The target is a GAF domain-containing protein from Bacillota.

Target sequence: MAEFTRDEPAGDAGPQGGVSTLEGLRARTLAWLREEAGRETRFRELAQAVCSRLCREFPHYSWVGVYMVEGDRLKLWAWDGPEPTQHVEIPLNAGLCGWAASTGQVANVPDVRKDPRYLQCFVSCQSEIVVPIARDGKVYGEIDIDSDRLAAFGADDEQFLKAVCAILAERAAADAEVRAVGGRTTGRPA

Starting minibinder sequence: MSLEEMSTEELIALFRELAAEVGFDGEIAERITEQSRHPEYPEAARANLIFYIETHRAELRRR

Backbone model:
């Protein structure tokens, strides 16, 4: 009986095994994305593939969307999740998405009900992270992830999503559809 | 007067009127109201109010 308690250490998929499991999943996701980004795929299709994969593979990513800057608006180009959002177009100064696009900074909000930047969308949403798709001082868009869990996004999620957005930004900069709508320089006054 | 020219208190009053008319969740509406008056991010709070007002107006036009 005591042997089973002792036999849980190395190689077991316990809570610390979650680090190796999630680390492996994040690594495989990035490898997949680099492969997909290397294909002759339009950015919008790549963004949709990213949304669907992130939403499917990561249980704490309850809804995933990609908003792209079009003039003074953020337009929803891709998403995956249990239901559509009503926020298909957001002014650049509204919500966590507007704040992230305007500043070029990550917004990682552990409790959306305590943050006045939060724009209410899903009743079930408890936390949100917005990561800019940005390159060379220009914001093309952002990944927006809602979670039904409080404080769903740790430092490892931020690092992972920044890496995802770096790959997306490289493709966005070269994409004809994205170039036709432009982007914005960070720090622009309201 | 455009919404962007209205004071925060005028925007709150309009938001609350429209929110009640569309049946927006009352507890959420009160939270938004409280956060708008002394917000850590005053420009974001105003922009959110304007967005809710426009969304509610669009909802009412569809009915």
């Amino acid at each position: 009986m005591a042997e089973f308690t002792r036999d849980e250490p190395a190689g077991d998929a316990g809570p610390q095994g979650g680090v190796s499991t999630l680390e492996g999943l994040r690594a495989r996701t990035l490898a997949w994305l680099r492969e997909e980004a290397g294909r002759e795929t339009r950015f919008r299709e790549l963004a949709q593939a990213v949304c669907s994969r992130l939403c499917r593979e990561f249980p704490h990513y309850s809804w995933v969307g990609v908003y792209m800057v079009e003039g003074d608006r953020l337009k929803l180009w891709a998403w995956d999740g249990p239901e559509p959002t009503q926020h298909v177009e957001i002014p650049l100064n509204a919500g966590l998405c507007g704040w992230a696009a305007s500043t070029g900074q990550v917004a990682n909000v552990p409790d959306v009900r305590k943050d006045p930047r939060y724009l209410q969308c899903f009743v079930s949403c408890q936390s949100e992270i917005v990561v800019p798709i940005a390159r060379d001082g220009k914001v093309y868009g952002e990944i927006d992830i809602d979670s039904d869990r409080l404080a769903a996004f740790g430092a490892d999620d931020e690092q992972f999503l920044k890496a995802v957005c770096a790959i997306l930004a490289e493709r966005a900069a070269a994409d004809a559809e994205v170039r036709a709508v432009g982007g914005r320089t960070t720090g622009r006054p309201a | 007067m455009s919404l962007e020219e209205m004071s925060t208190e005028e925007l709150i009053a309009l938001f609350r009127e429209l929110a009640a008319e569309v049946g927006f969740d009352g507890e959420i509406a009160e939270r938004i109201t409280e956060q708008s008056r002394h917000p850590e991010y005053p420009e974001a709070a105003r922009a959110n109010l304007i967005f809710y007002i426009e969304t509610h107006r669009a909802e009412l036009r569809r009915r």

All structures and binding outcomes here are computed predictions, and none has been tested by experiment.

## Step 1: N48Q and F51V

Binder N48, in helix 3, hydrogen-bonds to the target backbone at G95, P116, R117 and Y118, while binder F51 packs against target H87, P91 and L119. What happens with N48Q and F51V?

Result: Predicted affinity is far lower, and the starting design remains the template. No reliable pose emerges. The longer glutamine may misplace its amide, and valine may leave a gap, but their effects cannot be separated.

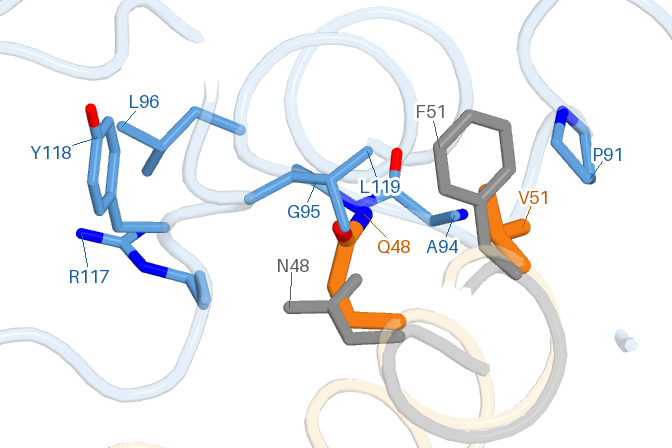
N48Q and F51V laid onto the earlier pose near target G95, R117 and L119, with old side chains gray, new ones orange and target residues blue. Each close-up shows one of several predicted models, with close polar atoms joined by dashes; the text counts only contacts that most of the models share.

## Step 2: E40N

Binder E40 lies in a loop and only grazes target P116. Does removing its charge with E40N matter?

Result: The edit is predicted to be neutral and is not kept. N40 also just brushes P116, and a few contacts shift elsewhere. This peripheral charge probably contributes little.

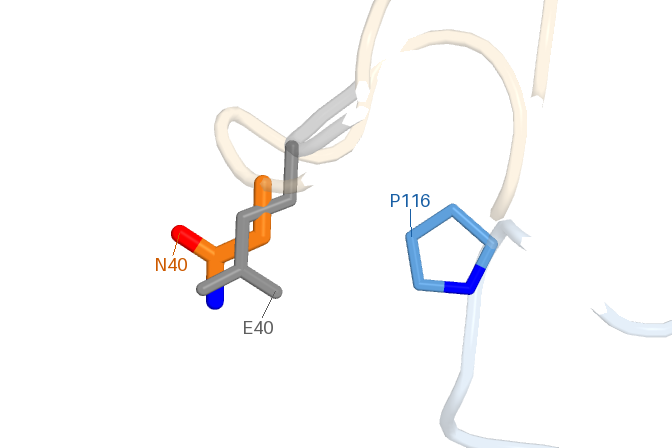
E40N beside target P116.

## Step 3: I28S and A44F

Binder I28, in helix 2, rests against target Q120, and binder A44, in helix 3, against R117. How does the design fare with I28S and A44F?

Result: The modelled interface improves, and this becomes the template. S28 hydrogen-bonds to Q120, while F44 spreads over target N93, A94, G95, G98 and W99. The ring plausibly covers surface that alanine cannot reach, though either edit could supply the gain.

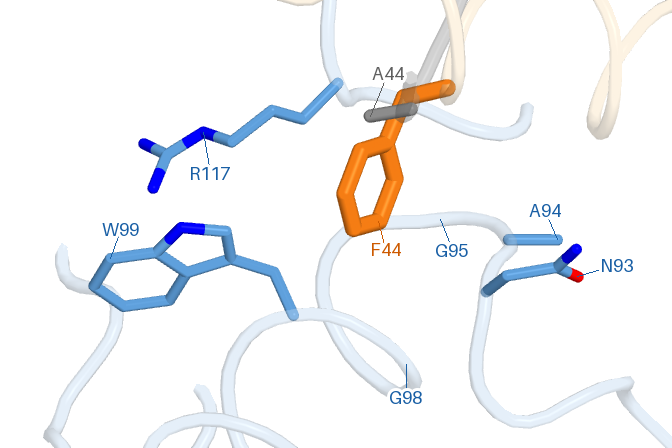
A44F among target N93, A94, G98, W99 and R117.

## Step 4: D25F and E40I

Binder D25 touches target V123, and E40 still skims P116. Do these loop positions suit the hydrophobic edits D25F and E40I?

Result: Predicted binding is reduced, so the template stays. F25 packs on V123 and I40 on P116, but binder H38 loses P116 and binder Q35 loses its bond to the V112 backbone. The added bulk may disturb neighbouring contacts.

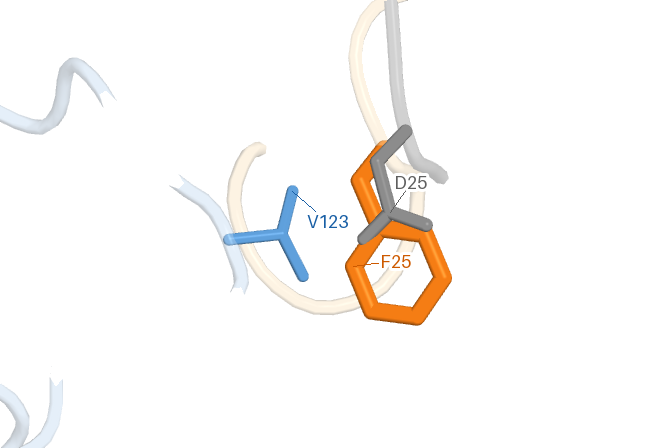
D25F beside target V123.

## Step 5: Q35I

From helix 2, binder Q35 hydrogen-bonds to the target backbone at V112, R113 and D115. What follows from Q35I, whose side chain cannot form such bonds?

Result: The edit is predicted to be beneficial and joins the template. I35 packs against target K114 and P116, and binder N48 regains a bond to the P116 backbone. Nonpolar contact with the proline ring and lysine's carbon chain may be worth more than hydrogen bonds that compete with water.

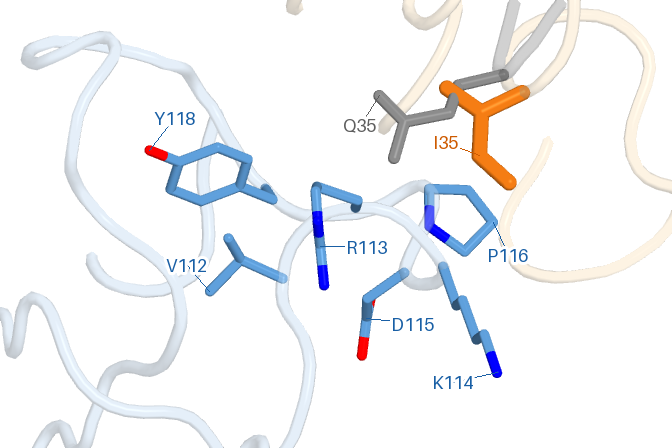
Q35I near target V112, R113, K114, D115 and P116.

## Step 6: R31V and I35K

Binder R31, in helix 2, lies against target R113 and Y118 and hydrogen-bonds to Q120; I35 rests on K114 and P116. What do R31V and I35K do?

Result: Predicted affinity is lower, and neither edit is kept. V31 retains only R113. K35 bonds to the V112 and D115 backbone, and binder E27 gains a salt bridge with R113. These gains apparently fail to offset losing arginine's reach, isoleucine's fit, or both.

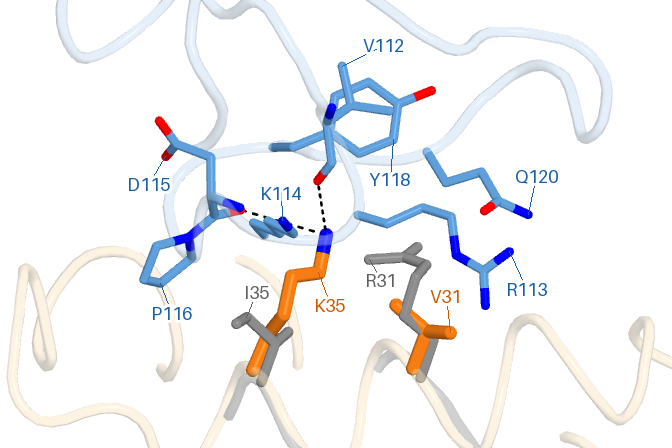
R31V and I35K near target R113, D115, P116, Y118 and Q120.

## Step 7: A45I and A47G

In helix 3, binder A45 hardly reaches target P116, while A47 packs against N93 and A94. How does the interface respond to A45I and A47G?

Result: Predicted binding is improved, and both edits enter the template. I45 now packs on P116, while G47 makes only faint contact with N93 and A94. Better coverage of the proline is a plausible reason, although glycine might also relieve crowding.

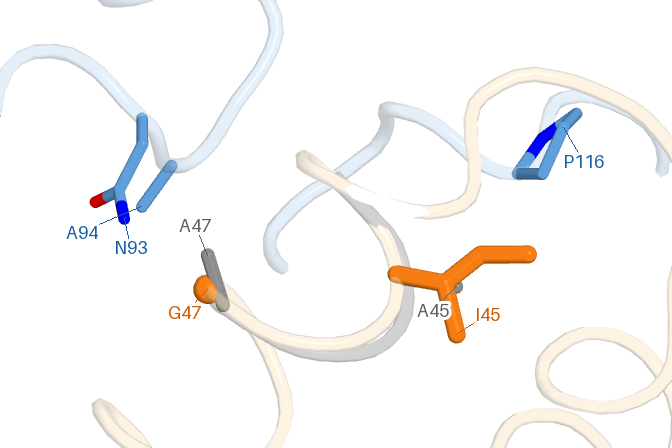
A45I and A47G with target N93, A94 and P116.

## Step 8: F44M and N48L

Binder F44 covers target N93, A94, G98, W99 and R117, and N48 bonds to the backbone of G95, R117 and Y118. Can F44M and N48L take over these roles?

Result: The modelled interface deteriorates sharply, with no dependable pose, and the template stands. Leucine is close to asparagine in size but cannot satisfy backbone polar groups, and methionine lacks a flat ring. Either could be responsible.

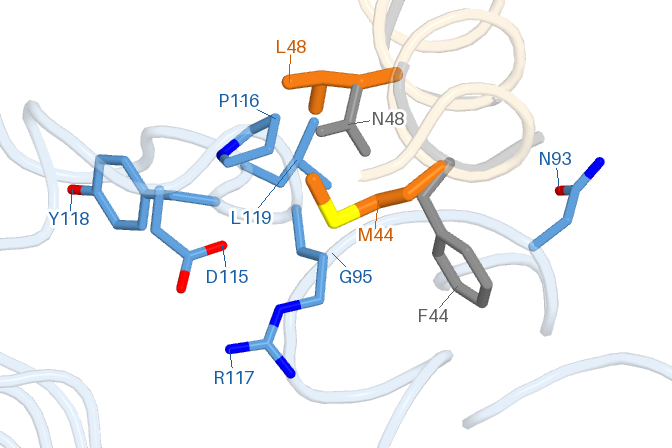
F44M and N48L laid onto the earlier pose near target N93, G95, R117 and Y118.

## Step 9: R31K and Y52L

Binder R31 contacts target R113, Y118 and Q120. Binder Y52, in helix 3, packs on L119 and bonds to the Q120 backbone. What comes of R31K and Y52L?

Result: The pair is predicted to be deleterious and is dropped. L52 keeps L119, but neither new residue bonds to Q120. K31 also loses Y118 and puts its positive charge near R113. Lost bonds and repulsion may both contribute.

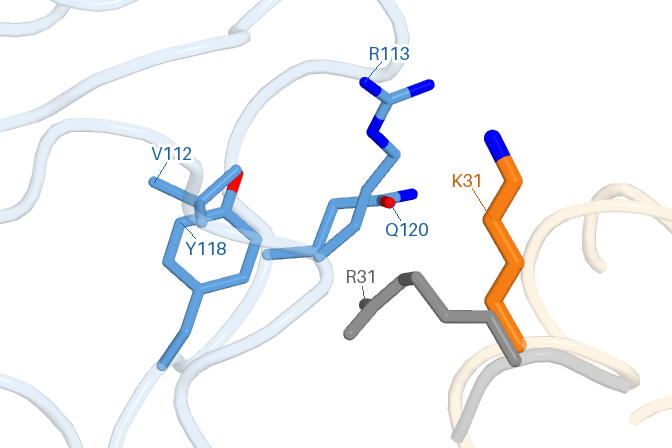
R31K near target R113, Y118 and Q120.

## Step 10: E27L and F51Y

Binder E27, in helix 2, has no lasting target contact, while F51 sits against H87, P91 and L119. What is the effect of E27L with F51Y?

Result: Predicted affinity is much lower, and the template is retained. L27 remains out of contact. Y51 keeps its packing and adds a hydrogen bond to H87, but binder R31 loses its bond to Q120. Accommodating the hydroxyl might shift the binder, though the contacts hardly explain so large a drop.

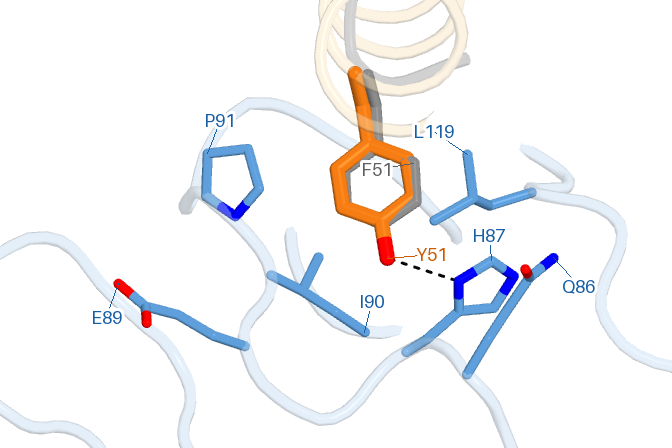
F51Y near target H87, P91 and L119.

## Step 11: I35P and F44A

Binder I35 meets target K114 and P116, and F44 fills the surface around G98 and W99. Where do I35P and F44A leave the design?

Result: Predicted binding is greatly reduced, no convincing pose is found, and the pair is discarded. Proline probably distorts helix 2, while alanine gives up the ring's broad contact.

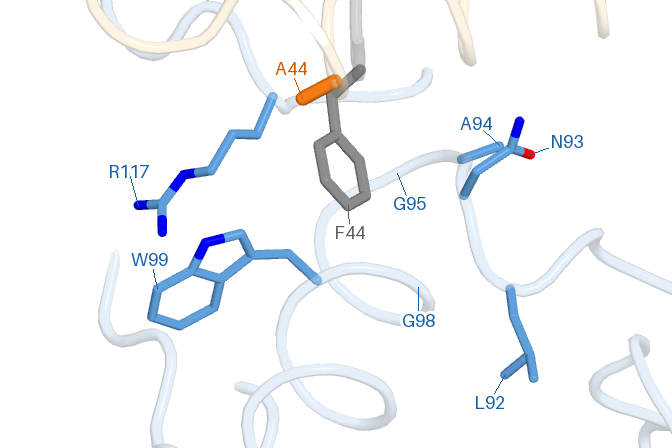
F44A near target N93, G98, W99 and R117.

## Step 12: F44A

The template's F44 touches target N93, A94, G98, W99 and R117. What does F44A do by itself?

Result: Predicted affinity is lower, so F44 stays. A44 reaches only R117, which supports a real role for the ring's packing. The loss is milder than in step 11, suggesting that proline adds its own penalty there.

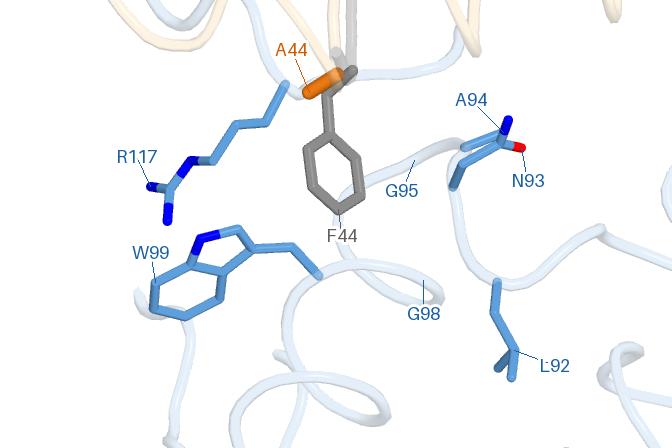
F44A with target A94, G98, W99 and R117.

## Step 13: S28M and E43D

Binder S28 hydrogen-bonds to target Q120, and binder E43, in helix 3, leans on N93. How do S28M and E43D compare?

Result: The modelled interface deteriorates badly, and the template holds. M28 packs against Q120 without bonding, and the shorter D43 scarcely reaches N93. Binder R31 also loses its Q120 bond, and D25 loses V123. Bulk at position 28 may disrupt this polar cluster, but E43D could share the blame.

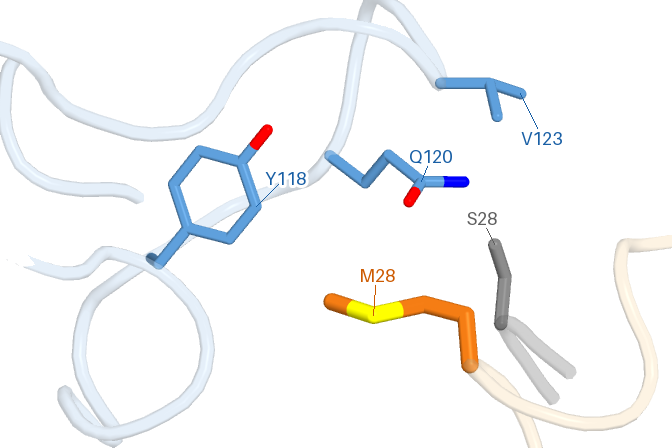
S28M near target Y118, Q120 and V123.

## Step 14: E27L

Binder E27 makes no persistent contact with the target. Does E27L matter on its own?

Result: It is predicted to be deleterious and is not adopted. L27 is likewise out of contact, and binder D25 loses V123. Glutamate may offer a loose attraction to target R113. The larger loss in step 10 suggests that F51Y carries an additional cost.

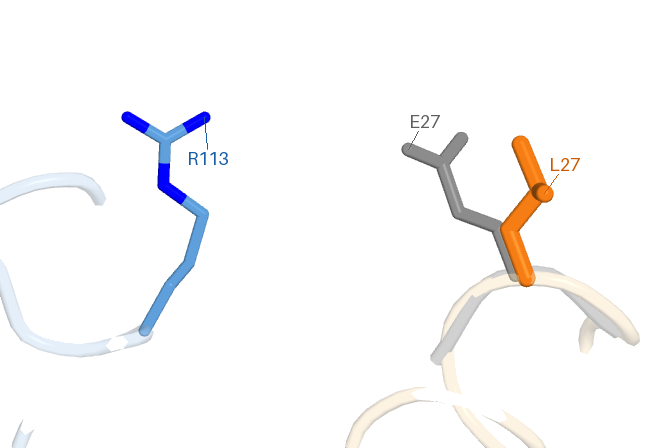
E27L near target R113.

## Step 15: E40W and N48Y

Binder E40 sits at the fringe of target P116, while N48 bonds to the G95, R117 and Y118 backbone and touches L119. What do the aromatic edits E40W and N48Y bring?

Result: Predicted affinity is drastically lower, with no trustworthy pose, and the template is unaltered. Tyrosine is probably too large for asparagine's site, although an effect of tryptophan cannot be excluded.

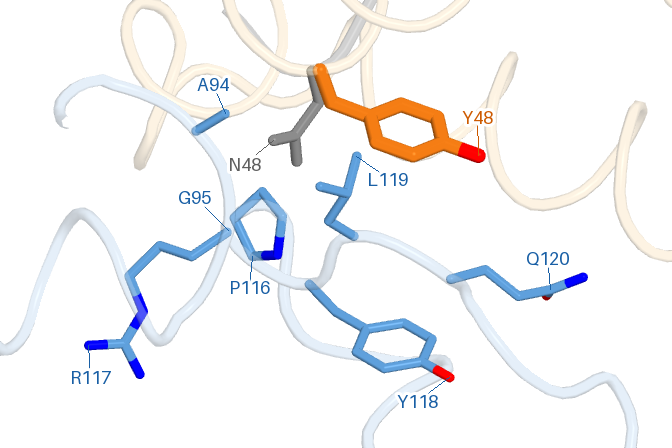
N48Y laid onto the earlier pose near target G95, R117, Y118 and L119.

## Step 16: H38P and N48A

Binder H38 packs on target P116 from a loop, and N48 makes its backbone bonds nearby. What happens with H38P and N48A?

Result: Predicted binding is severely reduced, and both edits are set aside. The binder adopts a different pose, with A48 against target W79 and E83, and P38 out of steady contact. Losing the amide may remove what positions the binder, though proline could also reshape the loop.

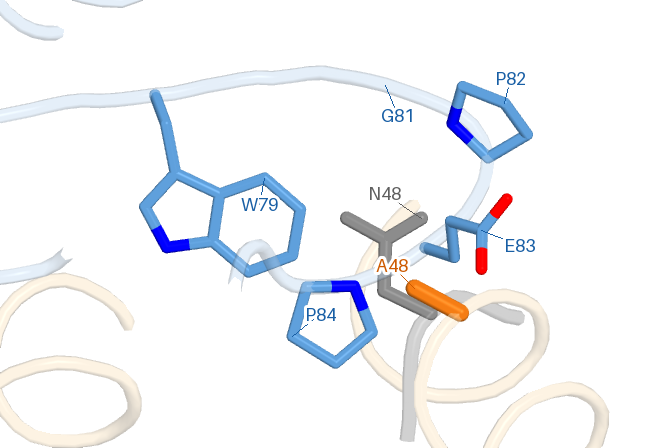
N48A, with the old binder laid onto the new pose, near target W79 and E83.

## Step 17: D25S and I45V

Binder D25 contacts target V123, and I45 contacts P116. How do the smaller residues of D25S and I45V perform?

Result: The modelled interface deteriorates, so the template stays. S25 has no stable contact, and V45 only brushes P116. Both seem too short to maintain the packing, and their shares of the loss are unknown.

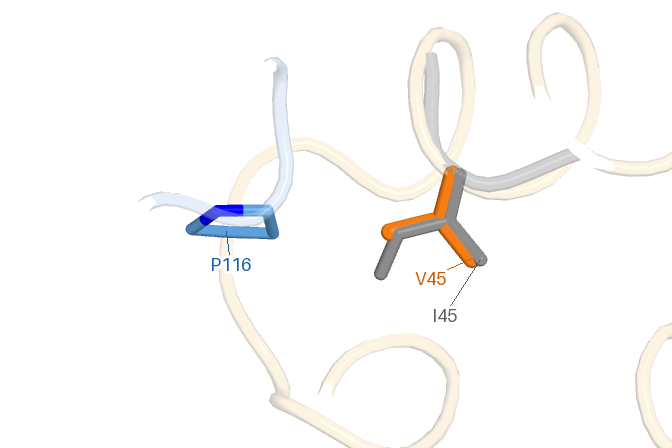
I45V beside target P116.

## Step 18: I45L

Binder I45 packs against target P116. Does I45L, which keeps the size but moves the branch, make a difference?

Result: The edit is predicted to be strongly deleterious and is rejected. L45 still packs on P116, but binder I35 loses K114. Isoleucine's shape may help its neighbours fit, though this small contact change does not account for the size of the loss.

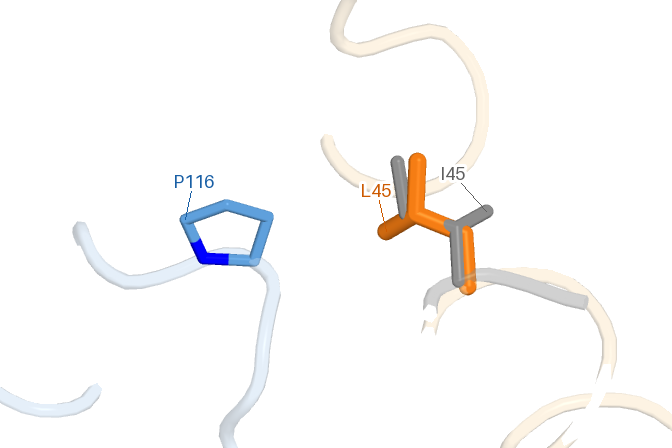
I45L beside target P116.

## What this target wants

The best design is the template from step 7, carrying I28S, Q35I, A44F, A45I and A47G. Its interface is modelled with confidence, and its predicted affinity is far higher than the starting design's.

Final sequence: MSLEEMSTEELIALFRELAAEVGFDGESAERITEISRHPEYPEFIRGNLIFYIETHRAELRRR

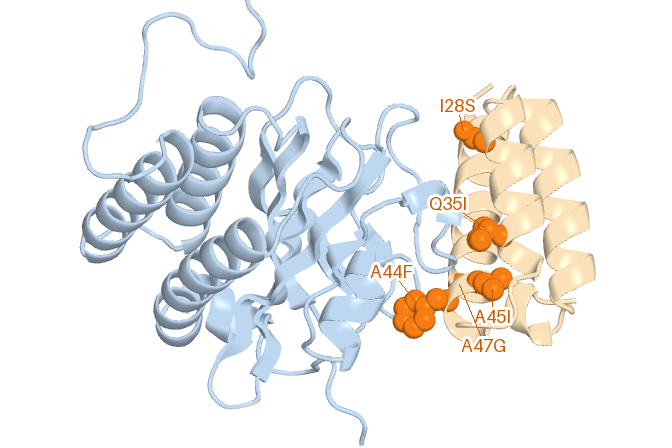
The final complex, with the target pale blue, the binder pale orange and side chains that differ from the start as orange spheres.

The predictions favor asparagine at binder position 48, bonding to the target backbone at G95, R117 and Y118. Every variant replacing it fares far worse, although each carries a second edit. Around it, they favor well-fitted hydrophobic side chains: F44 over target G98 and W99, I35 and I45 against P116, and F51 against H87, P91 and L119.

At target Q120, the favored partners are hydrogen-bonding binder residues S28, R31 and Y52, though this evidence comes from paired edits. The predictions also favor keeping binder E27, despite its lack of steady contact.

They weigh against proline at position 35, alanine at 44, leucine at 27 or 45, and probably tyrosine at 51. On this surface, neither an extra hydrogen bond nor a side chain of the same size guarantees that predicted binding is preserved.